Designing an antibody against a UPF0235 protein

An arginine juts from a strand of the target, and both chains of the starting antibody reach for it. The target is the UPF0235 protein GCM10011489_01620 from Mycobacteriales, and the binder is an Fv made of VH and VL. Every structure and every effect on binding described here is predicted by computation, not measured.

Target sequence: MAKKNTPRQNTPNPGTPNESGSKESGIPETMTVTVKPGSRKGPLVETAPDGTVTVYVREPATEGRANKAVGEVIARHLGVPKSRVSLIGGATARIKRFRID

Starting design: VH: DVQLQESGPSLVKPSQTLSLTCSVTGDSVGNDQWSWIRKFPGNRLEYMGYVAIDGRTSYNPSLKSRISITRDTSKNQYYLDLNSVTTEDTATYYCANDDFEYWGQGTLVTVSA VL: DIVLTQSPATLSVTPGNSVSLSCRASQSVIKFLHWYQQKSHESPRLLIKYASERASGIPSRFRGRGRGTRFRLSINSVETEDFGMYFCQQLLSDLTTFGGGTKLEIK

Structure prediction before any mutation:
């Protein structure tokens, strides 16, 4: 049974200002995250003081499974339905870009 | 390794549409984000836009009414269409992958009467 | 838009000497800053990813540093093949932007 280890979302994703795009307080339009796949720490979101976001998932990097899991972890972290979170870039990279609709 | 190659006309008349193709090998066009960039005379680089994994696009606002980026996953290609060109659109055009590690060789397009 | 200001515009150096190129962002880009080399008639060549990570095949004489709004590219013991244009690029925002470039030329 997965346990939620992520802290409450406190700040929007820094460096991604979009005046017309933020519809909800504290929910950014896009997020750039560093992904740690195959991690027993997952599911977990860590936000560093400088705004760097790391997402840990248990799923391996193969066949896109980590990417789907990261989207779901981001959605839970933000308190939005998973259908609002889409991978827009970095499918095979450790740094990935997501859109929150 | 990913390889990208631009193709299309080198000369386009003003008011016409500039259309370029980027052919991709070593990765699937449907599995990542893909970009177009241009370099003007005088070495200024301008990001033009991208097509995302989900097929949605994002465009530089300065080009938004004139630009279209599309893809064809069956041919493993993506495309740039720039409408109503002027001589100010004379540039070398590049395609690039999501983190900009791989670029095409570039194609010079001259817009001239 | 995040504006990247590169300085100096032109840098003249004798081969064998070391140089440092500056890129300043109008707002924090954290570490999402790439560096490129572009020689005449070539495509941009990625040198440094994410402020400090050398791209594949890039010689160790190229080093990137910085975070936030201030970034530098160092080239130790410049070689004759290093002359050309150098660009920084921020990748934090949805639409990436480039700096205006620094021309590295022989003194």
């Amino acid at each position: 049974m997965a346990k939620k280890n992520t802290p409450r979302q406190n700040t929007p994703n820094p460096g991604t200002p979009n005046e017309s795009g933020s519809k909800e307080s504290g929910i950014p339009e896009t997020m750039t995250v560093t992904v740690k796949p195959g991690s027993r720490k997952g599911p977990l979101v860590e936000t560093a003081p400088d705004g760097t976001v790391t997402v840990y998932v248990r799923e391996p990097a193969t066949e896109g499974r980590a990417n789907k899991a990261v989207g779901e972890v981001i959605a839970r972290h933000l308190g939005v339905p998973k259908s609002r979170v889409s991978l827009i870039g970095g499918a095979t990279a450790r740094i990935k870009r997501f859109r929150i609709d | 390794d990913v390889q990208l190659q631009e193709s299309g006309p080198s000369l386009v008349k003003p008011s016409q549409t500039l259309s370029l193709t980027c052919s991709v090998t070593g990765d699937s066009v449907g599995n990542d984000q893909w970009s177009w960039i241009r370099k003007f005379p005088g070495n200024r680089l301008e990001y033009m836009g991208y097509v995302a994994i989900d097929g949605r696009t994002s465009y530089n606002p300065s080009l938004k009414s004139r630009i279209s980026i599309t893809r064809d996953t069956s041919k493993n290609q993506y495309y740039l269409d720039l409408n109503s060109v002027t001589t100010e659109d004379t540039a070398t055009y590049y395609c690039a992958n999501d983190d900009f590690e791989y670029w095409g060789q570039g194609t010079l397009v001259t817009v001239s009467a | 838009d995040i504006v990247l200001t590169q300085s100096p515009a032109t840098l003249s150096v004798t081969p064998g000497n070391s140089v440092s190129l500056s890129c300043r962002a109008s707002q924090s880009v954290i570490k999402f800053l790439h560096w490129y080399q572009q020689k005449s008639h070539e495509s941009p060549r990625l040198l440094i990813k994410y402020a400090s990570e050398r791209a594949s095949g890039i010689p160790s004489r190229f080093r990137g540093r910085g975070r936030g709004t201030r970034f530098r590219l160092s080239i130790n013991s410049v070689e004759t093949e290093d002359f050309g244009m150098y660009f920084c690029q921020q990748l934090l925002s949805d639409l990436t932007t480039f700096g205006g470039g620094t021309k590295l030329e022989i003194k």

Numbering runs sequentially along each chain. The arginine is target R97, which takes a hydrogen bond from VH Q33 and forms a salt bridge with VL D94. Each variant is built on, and compared with, the working design, meaning the best one so far.

Variant 1. The changes are R to G at position 56 of VH and L to F at position 92 of VL. R56 pairs with target D101 and lies against the like-charged target R99, while L92 grazes target P14 and T32. The variant is far inferior by the score and is dropped. It has no reliable pose, so its contacts are unknown, but glycine cannot supply the salt bridge.

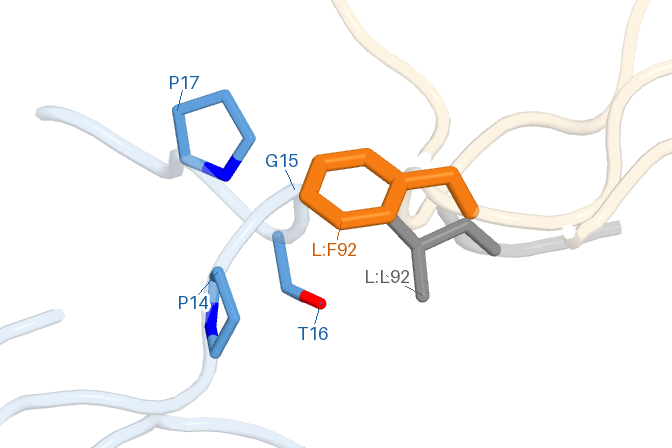
L to F at VL position 92, laid onto the earlier pose near target P14 to P17, with the old side chain gray, the new one orange and target residues blue. In every panel, a dashed line is a polar contact in that particular model; a bond that most other predictions lack is treated as absent in the text.

Variant 2. R to T at position 56 of VH comes with E to I at position 53 of VL. Both old residues form salt bridges, with target D101 and R94 respectively. A weaker binder is expected, so neither change is kept. The pose is uncertain, and losing either charge pair could be responsible.

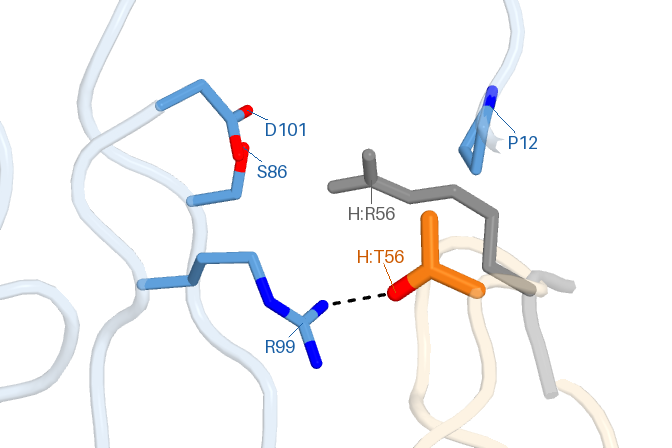
R to T at VH position 56, with target S86, R99 and D101.

Variant 3. This pairs A to W at position 52 of VH with F to L at position 32 of VL. A52 rests on target I88, and F32 on target T32 and I95. By the score it is much inferior, and it is discarded. No dependable pose emerges. Tryptophan may crowd I88, or leucine may cover less surface than the ring it replaces.

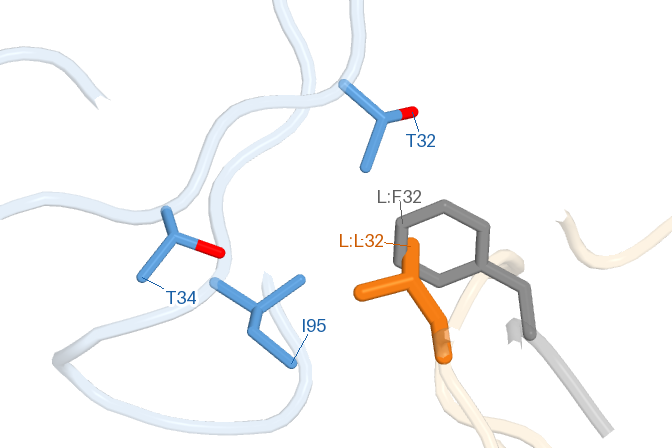
F to L at VL position 32, with target T32, T34 and I95.

Variant 4. Here VH takes D to V at position 32, and VL takes S to D at position 28. D32 hydrogen-bonds to the backbone of target G90 and A91, whereas S28 has no lasting contact. The variant is expected to bind much more weakly and is set aside. Its placement is unresolved, though valine's side chain cannot hydrogen-bond to that loop.

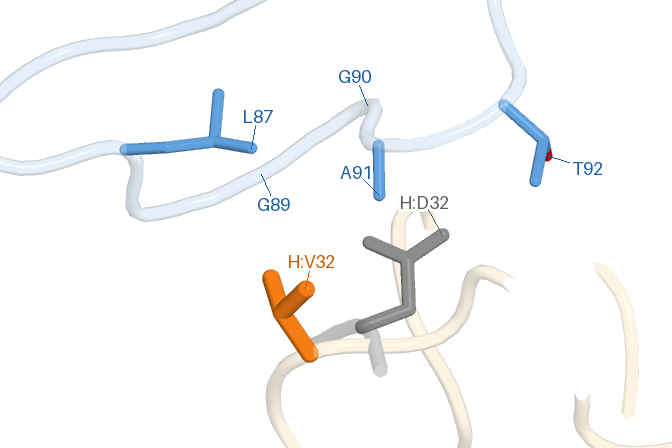
D to V at VH position 32, with target G89 to T92.

Variant 5. The lone change is S to D at position 93 of VL, where the serine only brushes target R97. The result is far inferior by the score, and serine stays. An acid near an arginine sounds attractive, but with no trustworthy pose the loss is unexplained. One possibility is that a new charge beside VL D94 disturbs CDR-L3.

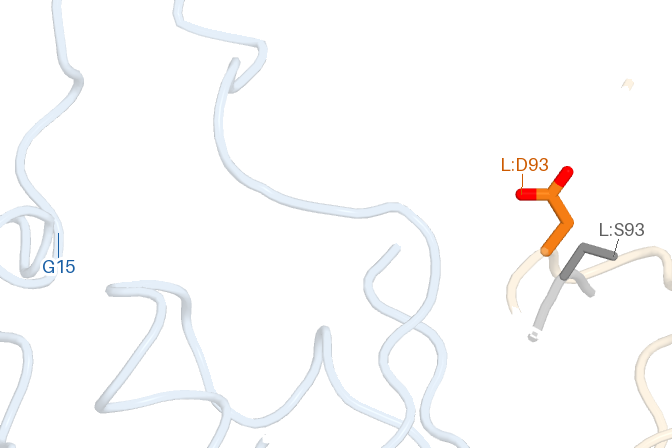
S to D at VL position 93, with target G15.

Variant 6. VL receives S to I at position 28 and F to N at position 32. S28 makes no regular contact, and F32 lies on target T32 and I95. A much weaker binder is expected, and the working design stands. The complex cannot be placed confidently, but small, polar asparagine seems a poor partner for I95.

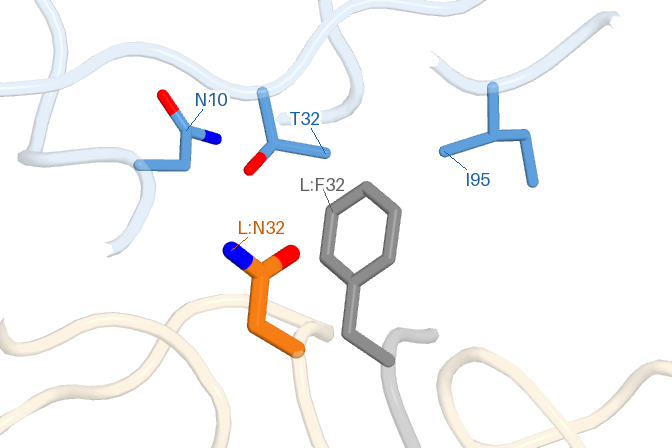
F to N at VL position 32, with target T32 and I95.

Variant 7. The only change is T to A at position 57 of VH, a CDR-H2 residue with no steady hold on the target. It is superior by the score and becomes the working design. Alanine makes no steady contact either. The pose shifts, and VH Y50 loses its hydrogen bond to target R99, so the contacts do not explain the gain.

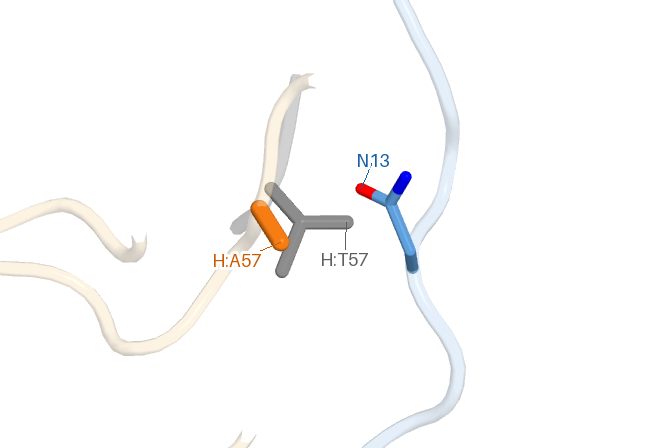
T to A at VH position 57, with the old binder laid onto the new pose near target N13.

Variant 8. D to L at position 32 of VH joins Y to W at position 50 of VL. D32 bonds to the backbone of target G90 and A91, and Y50 leans on target I95. This variant is expected to be a far weaker binder and is not kept. It yields no credible pose. Lost hydrogen bonds or an oversized ring could each account for that.

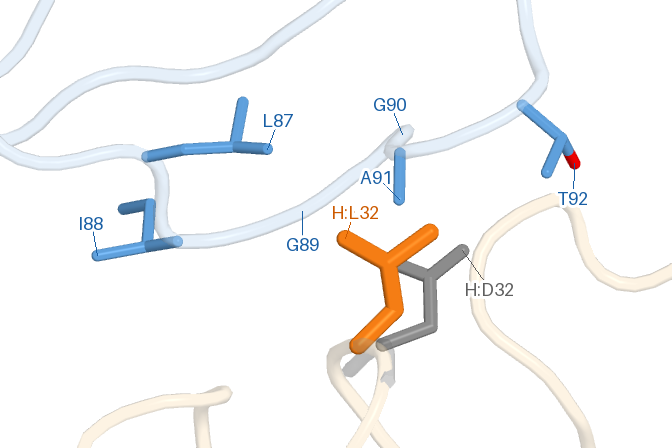
D to L at VH position 32, laid onto the earlier pose near target G89 to T92.

Variant 9. The changes are D to W at position 98 of VH and I to G at position 30 of VL. D98, in CDR-H3, hydrogen-bonds to the backbone of target G90, and I30 sits against target D50, G51 and T52. The variant is far superior by the score and takes over as the working design. In a shifted pose, W98 spreads across target G89, G90, I95, K96 and R97 and hydrogen-bonds to the I95 backbone, while VL G30 only skims D50 and T52. VH Q33 now bonds to the target I88 backbone, VH I53 reaches target G89, and VL F32 reaches target T52. The target's glycines probably leave a flat surface that suits a broad ring, although the VL change may share the credit.

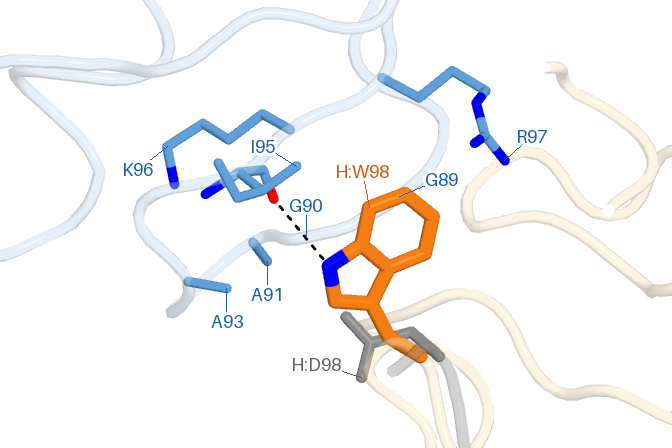
D to W at VH position 98, with target G89, G90 and I95 to R97.

Variant 10. VH takes D to W at position 32 and A to M at position 57. D32 touches target G90 and bonds to the backbone there and at A91, while A57 has no steady contact. Binding is expected to be much weaker, and both changes are dropped. The pose is uncertain. Every replacement of D32 has fared badly, which suggests its polar contact matters, but each came with another change.

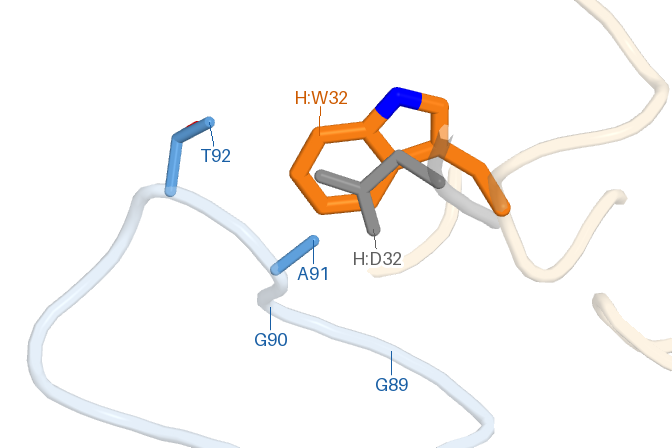
D to W at VH position 32, with target G89 to T92.

Variant 11. A to F at position 57 of VH accompanies D to N at position 94 of VL. A57 stands clear of the target, and D94 forms a salt bridge with target R97. The variant is about level by the score, so the working design remains. The pose moves, with F57 meeting target P17 and making a backbone hydrogen bond with N18. N94 rests on target T30 and bonds to R97 through its own backbone. These contacts may offset the lost salt bridge, or neither change may matter much.

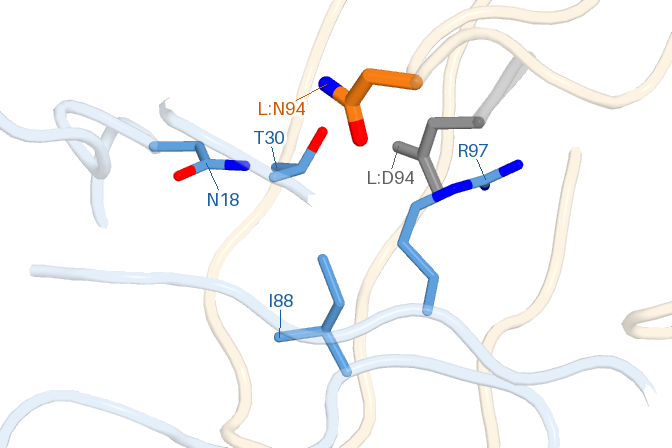
D to N at VL position 94, with target N18, T30 and R97.

Variant 12. VH gets A to R at position 57 and W to D at position 98. A57 lacks a steady contact, whereas W98 covers target G89, G90 and I95 to R97. A far weaker binder is expected, and the variant is discarded. No reliable pose is found. Losing the ring is the likely cause, though the arginine could contribute.

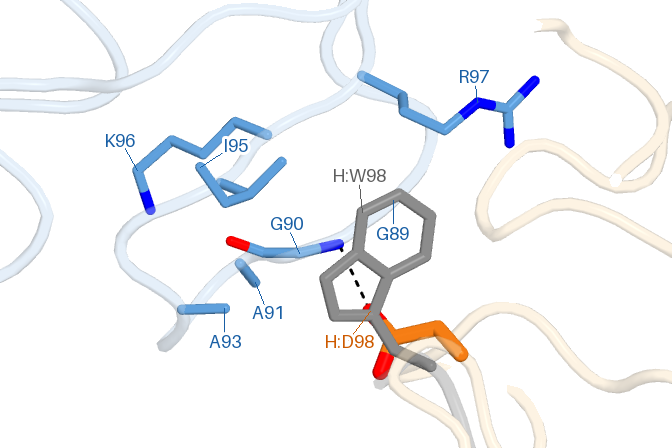
W to D at VH position 98, with target G89, G90 and I95 to R97.

Variant 13. The VH changes are Q to L at position 33 and Y to W at position 59. Q33 hydrogen-bonds to the target I88 backbone, and Y59 has no consistent contact. The pair is superior by the score and enters the working design. L33 nestles against target I88 and G89. W59 lies along target G15, T16 and P17, and its backbone bonds to those of T16 and N18. VH A57 and S58 also bond to T16, and VH P61 meets N18, while VH D32 loses its packing on target G90 and its bond to A91. The gain may come from engaging this loop near the target's N-terminus, from greasier packing on I88, or both.

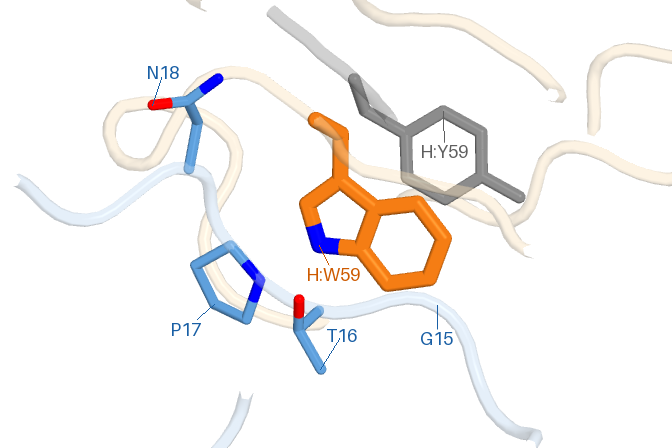
Y to W at VH position 59, with target G15 to N18.

Variant 14. VH takes W to Y at position 59 and W to D at position 98. W59 holds target G15 to N18, and W98 covers the patch around target G90 and I95. The variant is expected to bind far more weakly, so both tryptophans stay. Y59 merely grazes G15, and the bonds from VH A57 and S58 to target T16 vanish, as does that from VH D32 to G90. D98 bonds to the G90 backbone and pairs with R97, and VL D94 gains a backbone bond to R97. These polar contacts apparently cannot replace the lost ones.

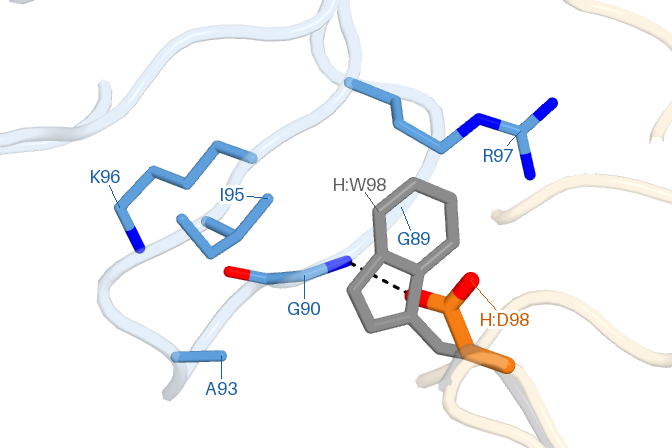
W to D at VH position 98, with target G90, I95 and R97.

Variant 15. The single change is A to D at position 52 of VH, where alanine touches target I88. The score is essentially unchanged, and alanine is retained. D52 still touches I88 and adds a salt bridge to target R99. The cost of taking a charge out of water may cancel that benefit.

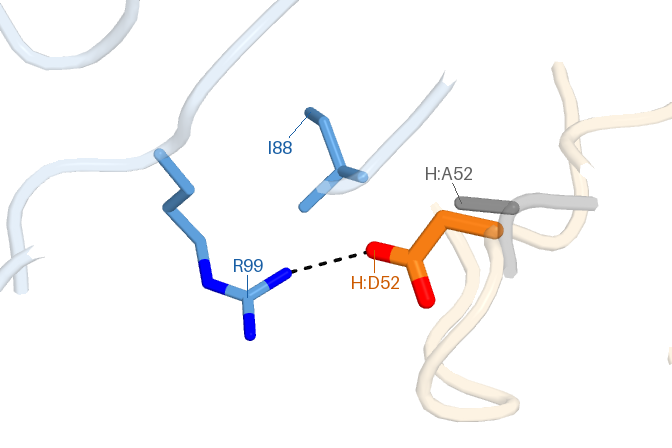
A to D at VH position 52, with target I88 and R99.

The best design is variant 13, which has a confidently predicted interface and is expected to be a much stronger binder than the start. It carries L33, A57, W59 and W98 in VH and G30 in VL.

Final design: VH: DVQLQESGPSLVKPSQTLSLTCSVTGDSVGNDLWSWIRKFPGNRLEYMGYVAIDGRASWNPSLKSRISITRDTSKNQYYLDLNSVTTEDTATYYCANWDFEYWGQGTLVTVSA VL: DIVLTQSPATLSVTPGNSVSLSCRASQSVGKFLHWYQQKSHESPRLLIKYASERASGIPSRFRGRGRGTRFRLSINSVETEDFGMYFCQQLLSDLTTFGGGTKLEIK

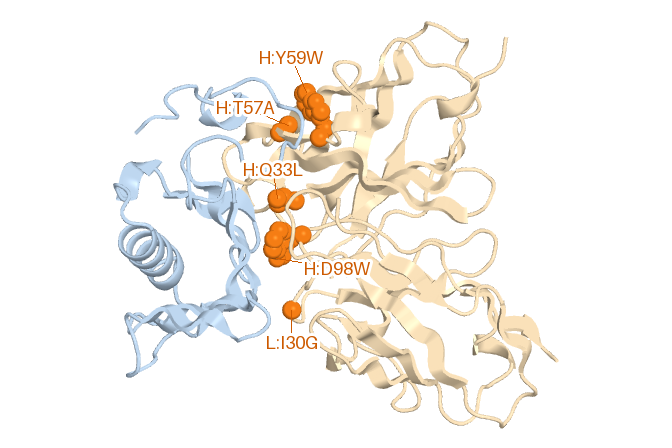
The final complex, with the target pale blue, the binder pale orange and side chains that differ from the start as orange spheres.

The predictions favor broad packing ringed by polar contacts. They favor tryptophan at VH 98, over target G89, G90 and I95 to R97, and at VH 59, along target G15 to N18. Target I88 suits aliphatic residues such as VH L33 and I53, and target I95 suits the rings of VL F32 and Y50. The favored design keeps VH D32 on the target G90 backbone, VH R56 against target D101 and VL E53 against target R94. Most of these preferences rest on paired changes, whereas alanine over threonine at VH 57 and serine over aspartate at VL 93 were tested alone. The predictions argue against hydrophobic residues at VH 32, smaller ones at VL 32, and adding an acid simply because a target arginine is nearby.